# Designing a minibinder against an archaeal isomerase

The target is 1-(5-phosphoribosyl)-5-[(5-phosphoribosylamino)methylideneamino] imidazole-4-carboxamide isomerase from Candidatus Altarchaeota.

Target sequence: MRIIPAIDIKDGKCAQLVQGKPGTEKFYGNPVDIAKSWVEKGAEILHVIDLNAALGSGDNLKKVKKIREVVSVPIQFGGGIRTYEKATEILGLGIDRIILGTLAINELETVERLCNEFGRDRLIVAVDSKEGCIVVEGWQKKTSLKAENFMATYENVCWGFLFTDVDVEGMMQGIDEEELMRVVKSTSLPVIVSGGMSSKGDVRKAGDIGAWGVVLGKAVYEGILDFEDLV

Starting binder sequence: MKSREERYRAFLKAINEIKKEAKEEDDIELLDIYLNFQLIASKLKLGEDLKDLFEEAFEEIEGLNSSPDLERFQELKEKIIERVE

The predicted pose of the binder on its target:
């Protein structure tokens, strides 16, 4: 199982939010230097989020490009990818996989077009879930569509899924093992888990369930988990 | 007769109208129906029967304690079938 450190970028700085809420930021320094440090500590994949693009307040593509230039490990990238044109721009920076949230919710045809043009191995579909059903928009509105059924929509057009339980994101409250198991067992594709991890036990349990990887943010930046002990 | 690909594309065009209305009106129930129809589109592309797919989606929506507009679902289903078949 891969241990994937997160690099969330806001206003050119590495940040962490509580439940993705603006105004809860804690800043940790230069994202380019932090990316190099994670790779030196043994990271084999980096998870990079552009918080400005996600929130509609600019972008951090200069920093993302610099990260790509200074590290050789695969990068998965998300935040603000709402159009075919933006997706192709990001892939053109040499980003290994893009994470499609809003685009996957709204534009199946566009995701298919990206798959046909670039290959499924470049695409991750984000699955934001509450009580087993997908949630949409920053309003966190719950739908009747079960996470596994939403995933089935994209089974043939992506590399894998990024699963986030929105109730535990940034809260370090542990994981919902039952929901994670249901999600992982519903697909033969890789499932990367994000949110809620605060102990080695949480990480080990995600691996025992069959997660392909785990994204760690606040827990490793705050020193609650030692990244080098997990790799 | 329409090919599998032509039926799939016609289906996508039909549900895109639902998506646009859901966004313009900020209508979460209509968005929910649209998302269930998006699942139908993916299976229709694989050759599954459209009538069976609508029945499956209806059962999933009906079985949840959300407040789906089942009459609206049936009306939209009928309009889509006419355009696809």

All structures and binding outcomes here are computational predictions, not laboratory measurements.

## 1. L31F and N36S

This variant carries L31F and N36S, and is predicted to bind about as well as the starting design. On binder helix 2, Leu31 packs against target Val136, and the larger Phe31 also reaches Ile105. Asn36 only grazes target Ser144 and Leu145, so Ser36 gives up little by losing touch. The starting design remains the current lead.

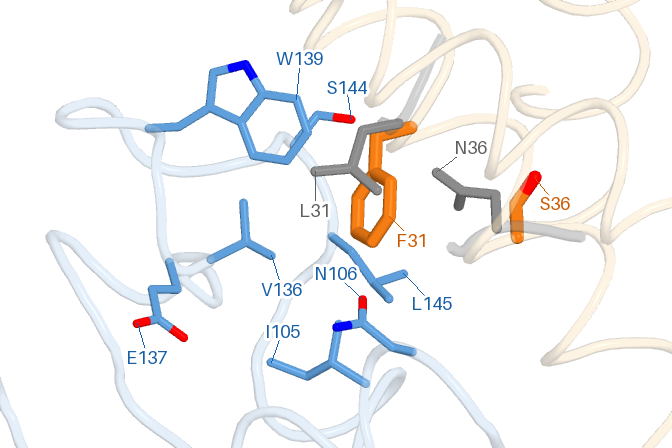
L31F and N36S near target Ile105, Val136, Ser144 and Leu145, with old side chains gray, new ones orange and target residues blue. These views use one predicted model apiece and draw its polar contacts as dashes; only those that persist from model to model count as bonds in the text.

## 2. L12Y, L35F and E60R

With L12Y, L35F and E60R, predicted affinity falls below that of the current lead. Binder Leu12, on helix 1, lies against target Leu108 and Glu109, and Leu35, on helix 2, against Ile105. Glu60, on helix 3, has no stable contact. The variant cannot be placed reliably, so crowding by the aromatic rings is only a possibility. The edits are dropped.

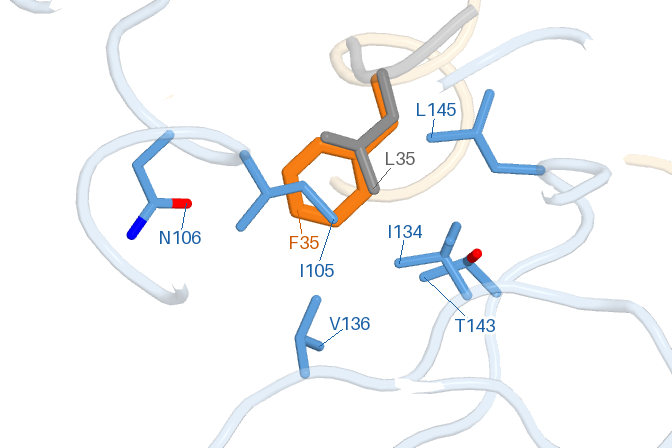
L35F with target Ile105, Ile134, Val136, Thr143 and Leu145.

## 3. D26I and Q38L

D26I with Q38L is a large predicted regression from the current lead. The binder's loop residue Asp26 forms a salt bridge with target Lys141, while Gln38, on helix 2, rests on Leu108. Both replacements remove hydrogen-bonding groups, which may matter, but no dependable pose emerges to show it. Neither is kept.

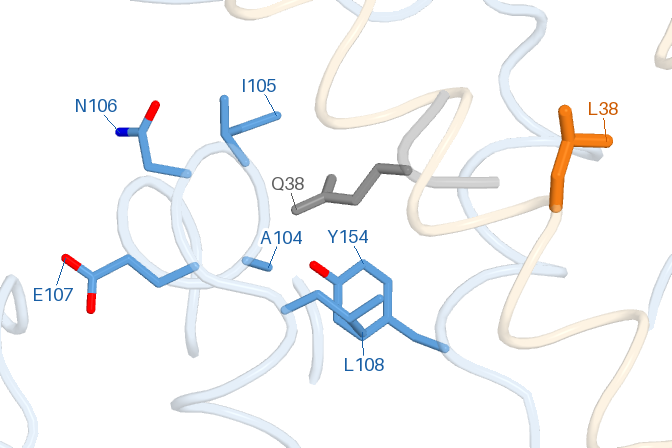
Q38L, laid onto the earlier design's pose, near target Ile105, Asn106 and Leu108.

## 4. Y8R, L35T and L39Y

Carrying Y8R, L35T and L39Y, the binder is predicted to bind far less well than the current lead. Its Tyr8, on helix 1, hydrogen-bonds to and lies against target Glu112. Its Leu35 and Leu39, a turn apart, meet Ile105 and Asn149. Arginine could in principle pair with Glu112, but the pose is too uncertain to judge any edit separately. The lead stands.

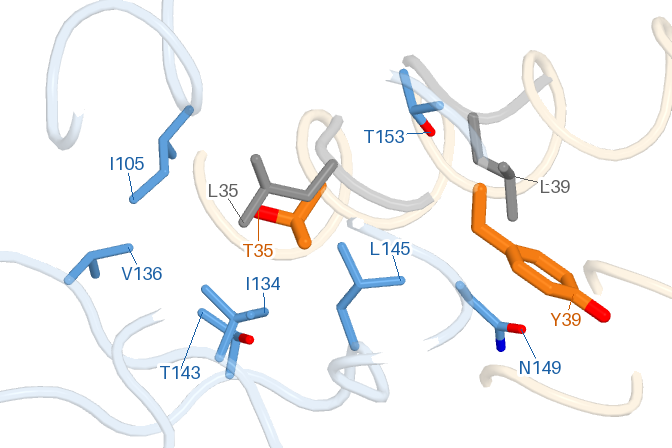
L39Y and L35T with target Ile105, Ile134, Leu145, Asn149 and Thr153.

## 5. I18V, D26N and N36Y

With I18V, D26N and N36Y, predicted affinity improves over the current lead. Binder Asp26 pairs with target Lys141 but also sits near the like-charged Glu137. Neutral Asn26 hydrogen-bonds to the lysine without that repulsion. Tyr36 replaces a glancing contact with packing on target Ser144 and Leu145 and a hydrogen bond to the Ser144 backbone. Position 18, on helix 1, has no stable target contact either way.

Elsewhere, binder Lys77 gains a hydrogen bond to target Ser144, while binder Arg9 loses its salt bridge to Glu109. Asn26 and Tyr36 are both plausible contributors, though neither is tested alone. All three edits carry forward in the new lead.

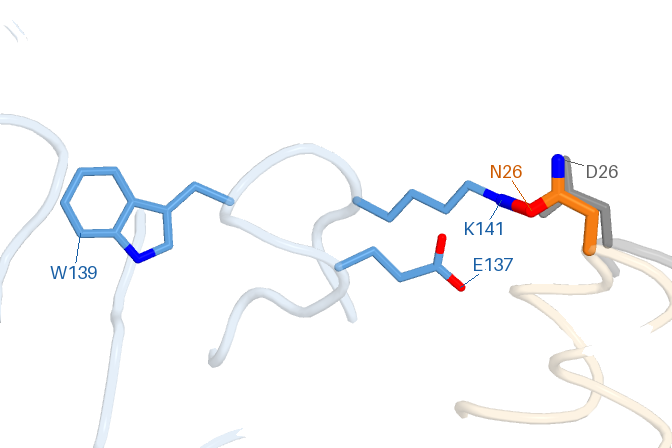
D26N with target Glu137, Trp139 and Lys141.

## 6. L12P and K77A

The pair L12P and K77A marks a steep predicted decline from the current lead. Proline lacks a backbone NH and may distort binder helix 1 where it meets target Leu108 and Glu109. Alanine, on helix 4, cannot reproduce the hydrogen bond from Lys77 to target Ser144. No credible pose separates these explanations, and both edits are discarded.

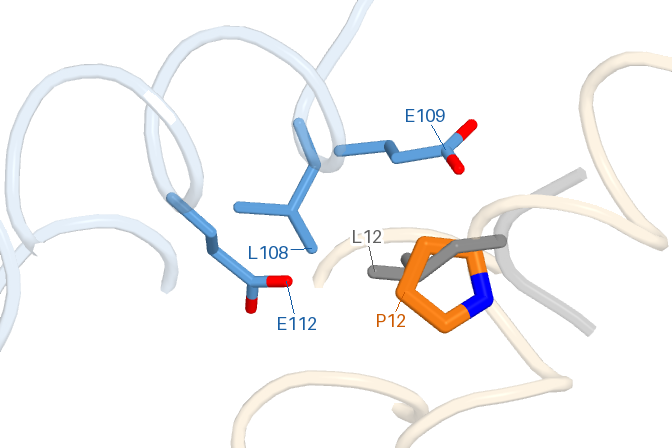
L12P with target Leu108, Glu109 and Glu112.

## 7. S42L and K77L

The variant with S42L and K77L is expected to trail the current lead by a wide margin. Binder Ser42, on helix 2, sits against target Thr153, where leucine may be too bulky. Leu77 lacks the amine that bonds to target Ser144. The placement is uncertain, so both reasons are inferences. The lead is unchanged.

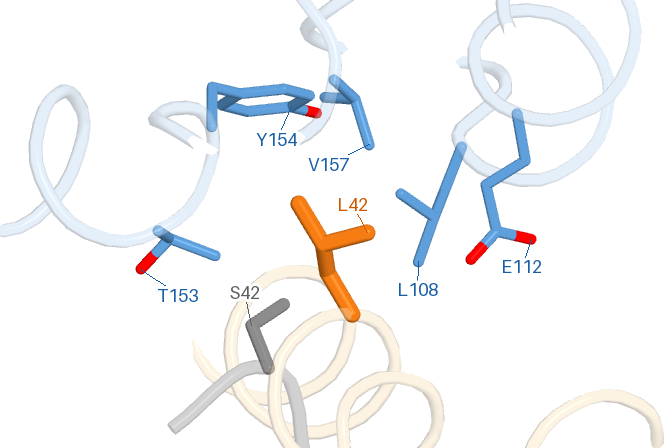
S42L with target Leu108, Glu112, Thr153 and Tyr154.

## 8. D32E and L39F

Under D32E and L39F, computed affinity is diminished relative to the current lead. Binder Asp32, on helix 2, packs on the target's Thr143–Ser144 loop and hydrogen-bonds to both the backbone and side chain of Ser144. The longer Glu32 keeps the backbone bond and the Thr143 contact, but loses the rest. Phe39 meets target Ala152 instead of Asn149, and the binder shifts. Aspartate's shorter reach may suit this loop better, though L39F could also be responsible. Neither edit is retained.

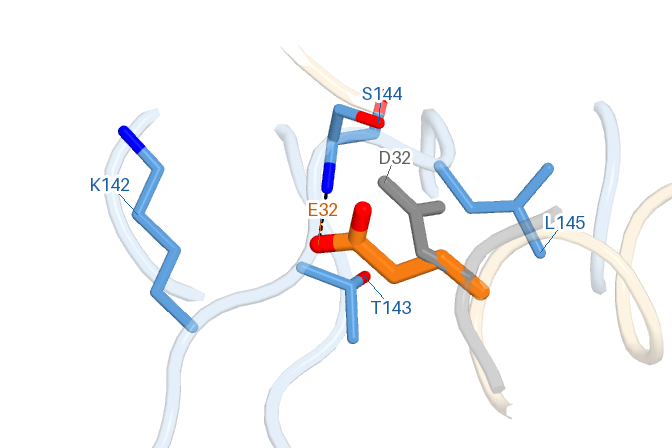
D32E with target Lys142, Thr143, Ser144 and Leu145.

## 9. I28Y and L64S

I28Y with L64S is a large predicted improvement on the current lead. Binder Ile28, on helix 2, packs against target Lys141, whereas Tyr28 spans both Lys141 and Glu137. A broad ring with a polar tip plausibly suits these long, charged side chains. In a binder loop, Leu64 has no stable target contact and Ser64 merely brushes Ser144.

The pose also moves: binder Lys19 and Tyr34 pack against target Asn106, and Tyr34 hydrogen-bonds to its backbone, while binder Leu12 leaves Leu108. The tyrosine at 28 is the more visible explanation, but the loop edit may help reposition the binder. Both carry forward in the new lead.

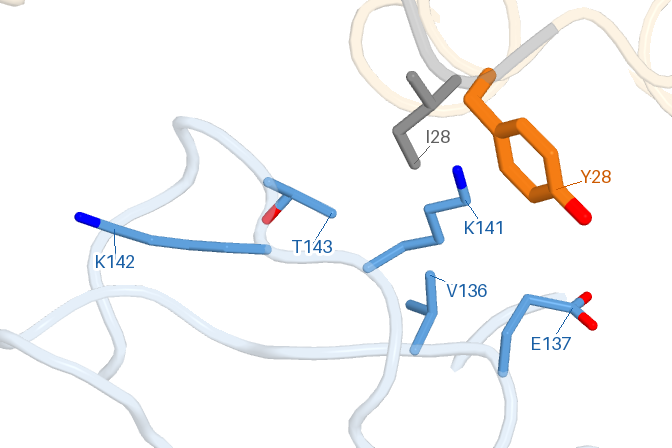
I28Y with target Val136, Glu137, Lys141 and Thr143.

## 10. Y34Q and L35M

Bearing Y34Q and L35M, the binder is modelled to perform far below the current lead. On its helix 2, Gln34 loses the packing and backbone hydrogen bond that Tyr34 makes with target Asn106. Leu35 nestles against target Ile105, Ile134 and Thr143, but Met35 meets Leu145 and Phe150 instead. Binder Gln38 also loses its hydrogen bonds to the target backbone. Together these changes suggest a weakened hold around Ile105, and the edits are dropped.

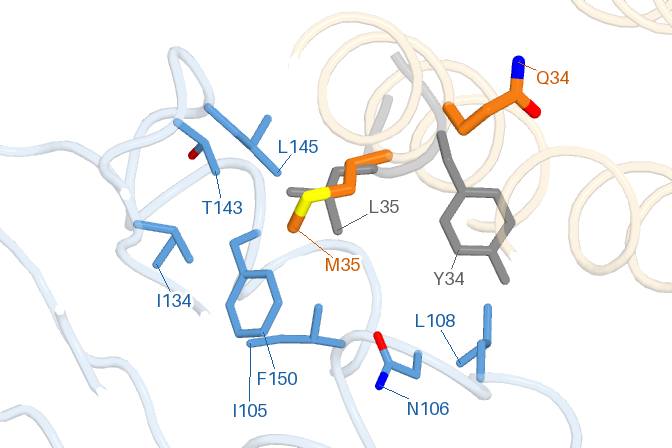
L35M and Y34Q with target Ile105, Asn106, Ile134, Thr143, Leu145 and Phe150.

## 11. L12I and Q38N

With L12I and Q38N, predicted affinity drops sharply from the current lead. Binder Ile12 packs on target Glu109, as leucine does. Gln38 hydrogen-bonds to the backbone of target Ile105 and Leu108, but Asn38, one methylene shorter, keeps only the packing on Leu108. Binder Tyr34 also comes away from target Asn106. The amide's reach seems important, although L12I cannot be excluded. The lead stays.

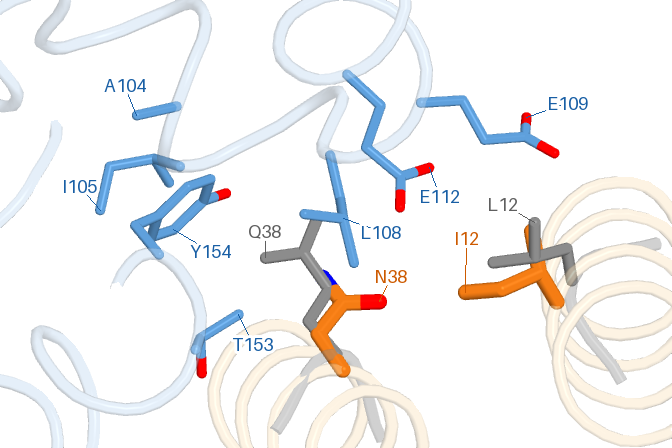
Q38N and L12I with target Ile105, Leu108, Glu109 and Glu112.

## 12. K19T and Y34N

K19T with Y34N is a predicted step back from the current lead. Binder Lys19, on helix 1, and Tyr34 each pack on target Asn106 and hydrogen-bond to its backbone. Thr19 keeps only the packing, and Asn34, like Gln34 earlier, makes no lasting contact. The shorter side chains apparently cannot reach that backbone, and a new bond from binder Ser42 to the backbone of target Thr153 does not compensate. Neither edit is kept.

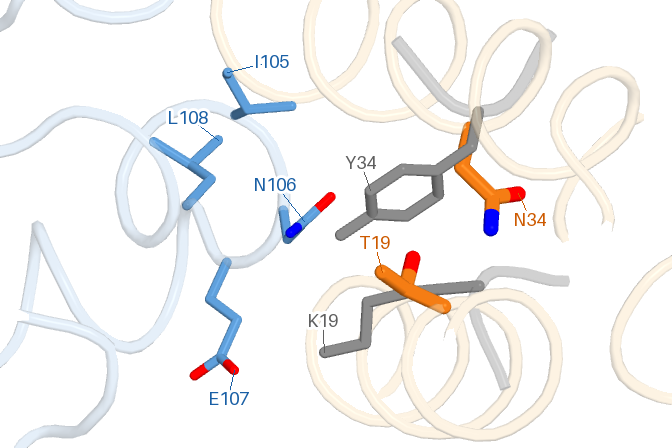
K19T and Y34N with target Ile105, Asn106, Glu107 and Leu108.

## 13. Y28V, L39Q and E60F

This variant combines Y28V, L39Q and E60F, and is predicted to fall well short of the current lead. Valine removes the binder ring covering target Glu137 and Lys141, and glutamine adds polarity where Leu39 meets Asn149 and Ala152. Binder Glu60 by now forms a salt bridge with target Lys146 and a hydrogen bond with Asn149, which phenylalanine cannot do. With no reliable pose, the loss cannot be apportioned. All three are discarded.

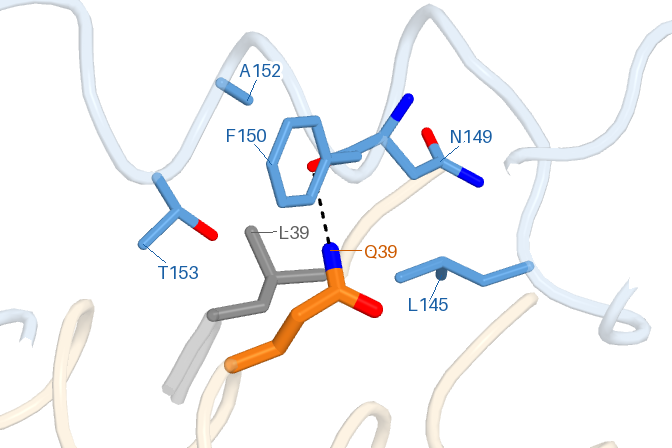
L39Q with target Leu145, Asn149, Ala152 and Thr153.

## 14. Y8Q, L35I and A41R

For Y8Q, L35I and A41R, expected affinity is greatly reduced from the current lead. Gln8 removes the binder ring lying against target Glu112. Ile35 stays hydrophobic but branches nearer the backbone, which may fit poorly among target Ile105, Ile134 and Thr143. Arg41 adds bulk and charge on helix 2, where alanine just skims target Leu108. The pose is unresolved, leaving the cause open, and the lead holds.

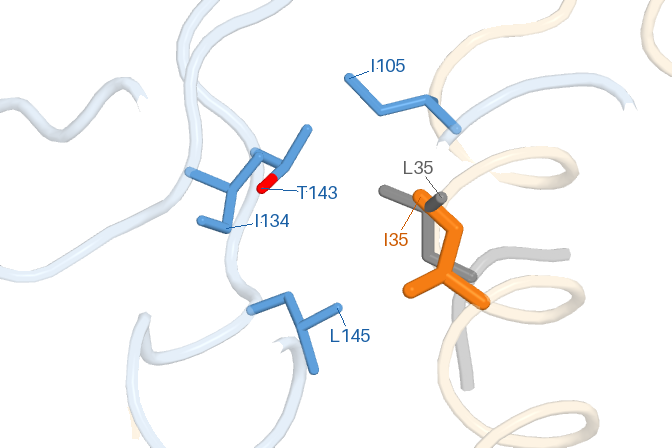
L35I with target Ile105, Ile134, Thr143 and Leu145.

## 15. Y8F, Y36E and S42D

The set Y8F, Y36E and S42D is a major predicted regression from the current lead. Phe8 lacks the hydroxyl that bonds to target Glu112. Glu36 replaces the binder tyrosine that hydrogen-bonds to target Ser144 and covers Leu145, and Asp42 brings charge to the contact with Thr153. Burying these carboxylates could be costly, but no trustworthy pose confirms it. None is carried forward.

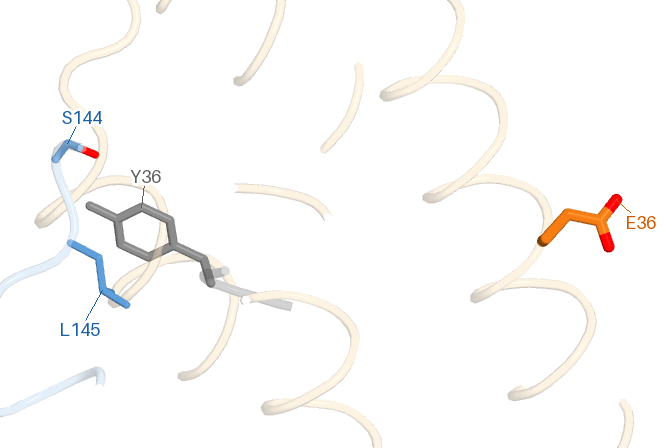
Y36E, laid onto the earlier design's pose, with target Ser144 and Leu145.

## 16. Q38D, L39Y and S66H

With Q38D, L39Y and S66H, the binder is computed to bind much more weakly than the current lead. Asp38 is shorter than glutamine and cannot donate hydrogen bonds to the target backbone at Ile105 and Leu108. Tyr39 may crowd target Asn149 and Ala152, while the binder's loop residue Ser66 has only a marginal contact with Ser144 to lose. Lacking a dependable pose, these readings stay tentative, and the edits are dropped.

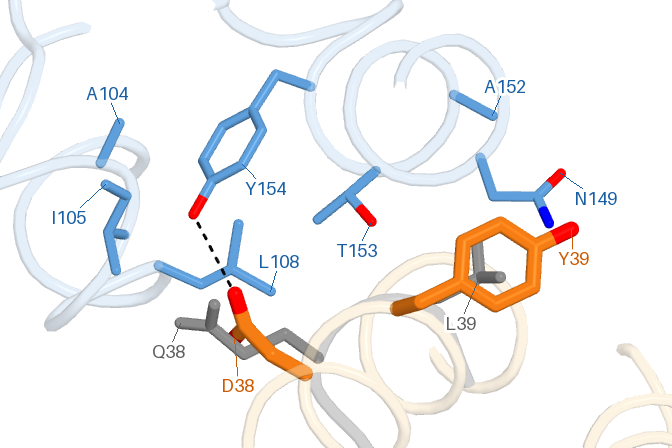
Q38D and L39Y with target Ile105, Leu108, Asn149, Ala152 and Thr153.

## 17. Y28I and S42I

Under Y28I and S42I, predicted affinity is far below that of the current lead. Binder Ile28 meets target Trp139 instead of Glu137 and Lys141, and Ile42 touches Leu108 as well as Thr153. The pose shifts, and binder Tyr34 loses target Asn106. The result fits a preference for tyrosine at 28, but bulk at 42 could also displace the binder. Neither edit is kept.

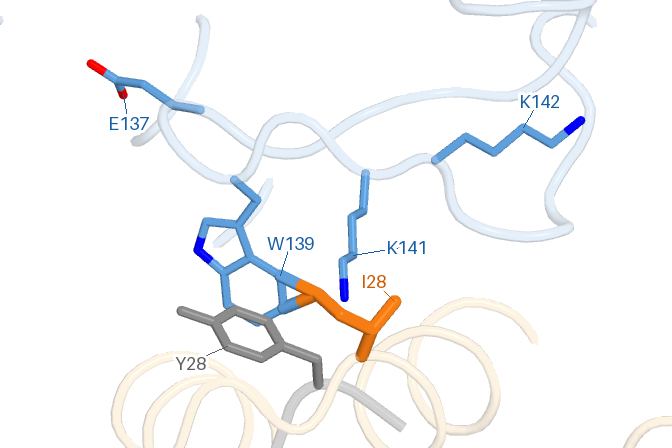
Y28I with target Glu137, Trp139, Lys141 and Lys142.

## What the predictions favor

The best design is variant 9, which carries I18V, D26N, I28Y, N36Y and L64S. It is predicted to bind far better than the starting design, with a confidently modelled interface.

Final binder sequence: MKSREERYRAFLKAINEVKKEAKEENDYELLDIYLYFQLIASKLKLGEDLKDLFEEAFEEIEGSNSSPDLERFQELKEKIIERVE

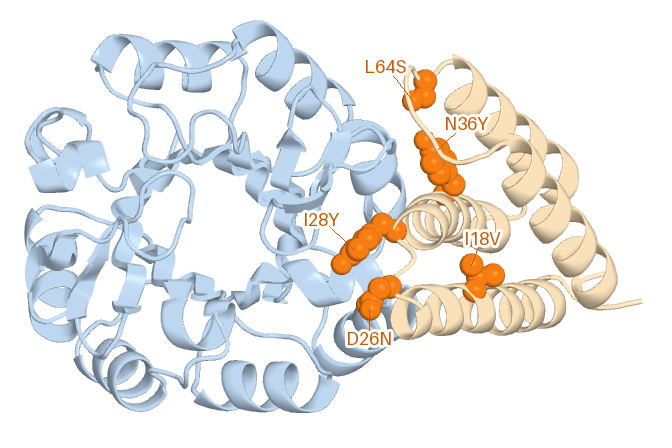
The final complex, with the target pale blue, the binder pale orange and side chains that differ from the start as orange spheres.

Binder helix 2 carries most of the interface. The predictions favor Tyr28 across target Glu137 and Lys141, and Asp32 and Tyr36 hydrogen-bonding to the target loop at Ser144. They favor side chains long enough to reach the target's helical backbone: binder Lys19 and Tyr34 at Asn106, and Gln38 at Ile105 and Leu108. Leucine suits binder position 35, against target Ile105 and Ile134, and position 39, against Asn149 and Ala152. Small Ser42 fits beside target Thr153.

Polar and charged partners complete the site. Binder Tyr8 and Lys45 engage target Glu112, binder Leu12 and Asn16 meet Glu109, and binder Glu60 pairs with Lys146. Neutral asparagine at binder position 26 avoids placing an acid beside target Glu137.

The predictions argue against shortening binder residues 19, 34 or 38, lengthening 32, enlarging 42, putting proline in helix 1, or replacing Tyr8 or the leucines at 12, 35 and 39, even with similar residues. Because every variant combines edits, these preferences are inferences, best supported where different substitutions at one position point the same way.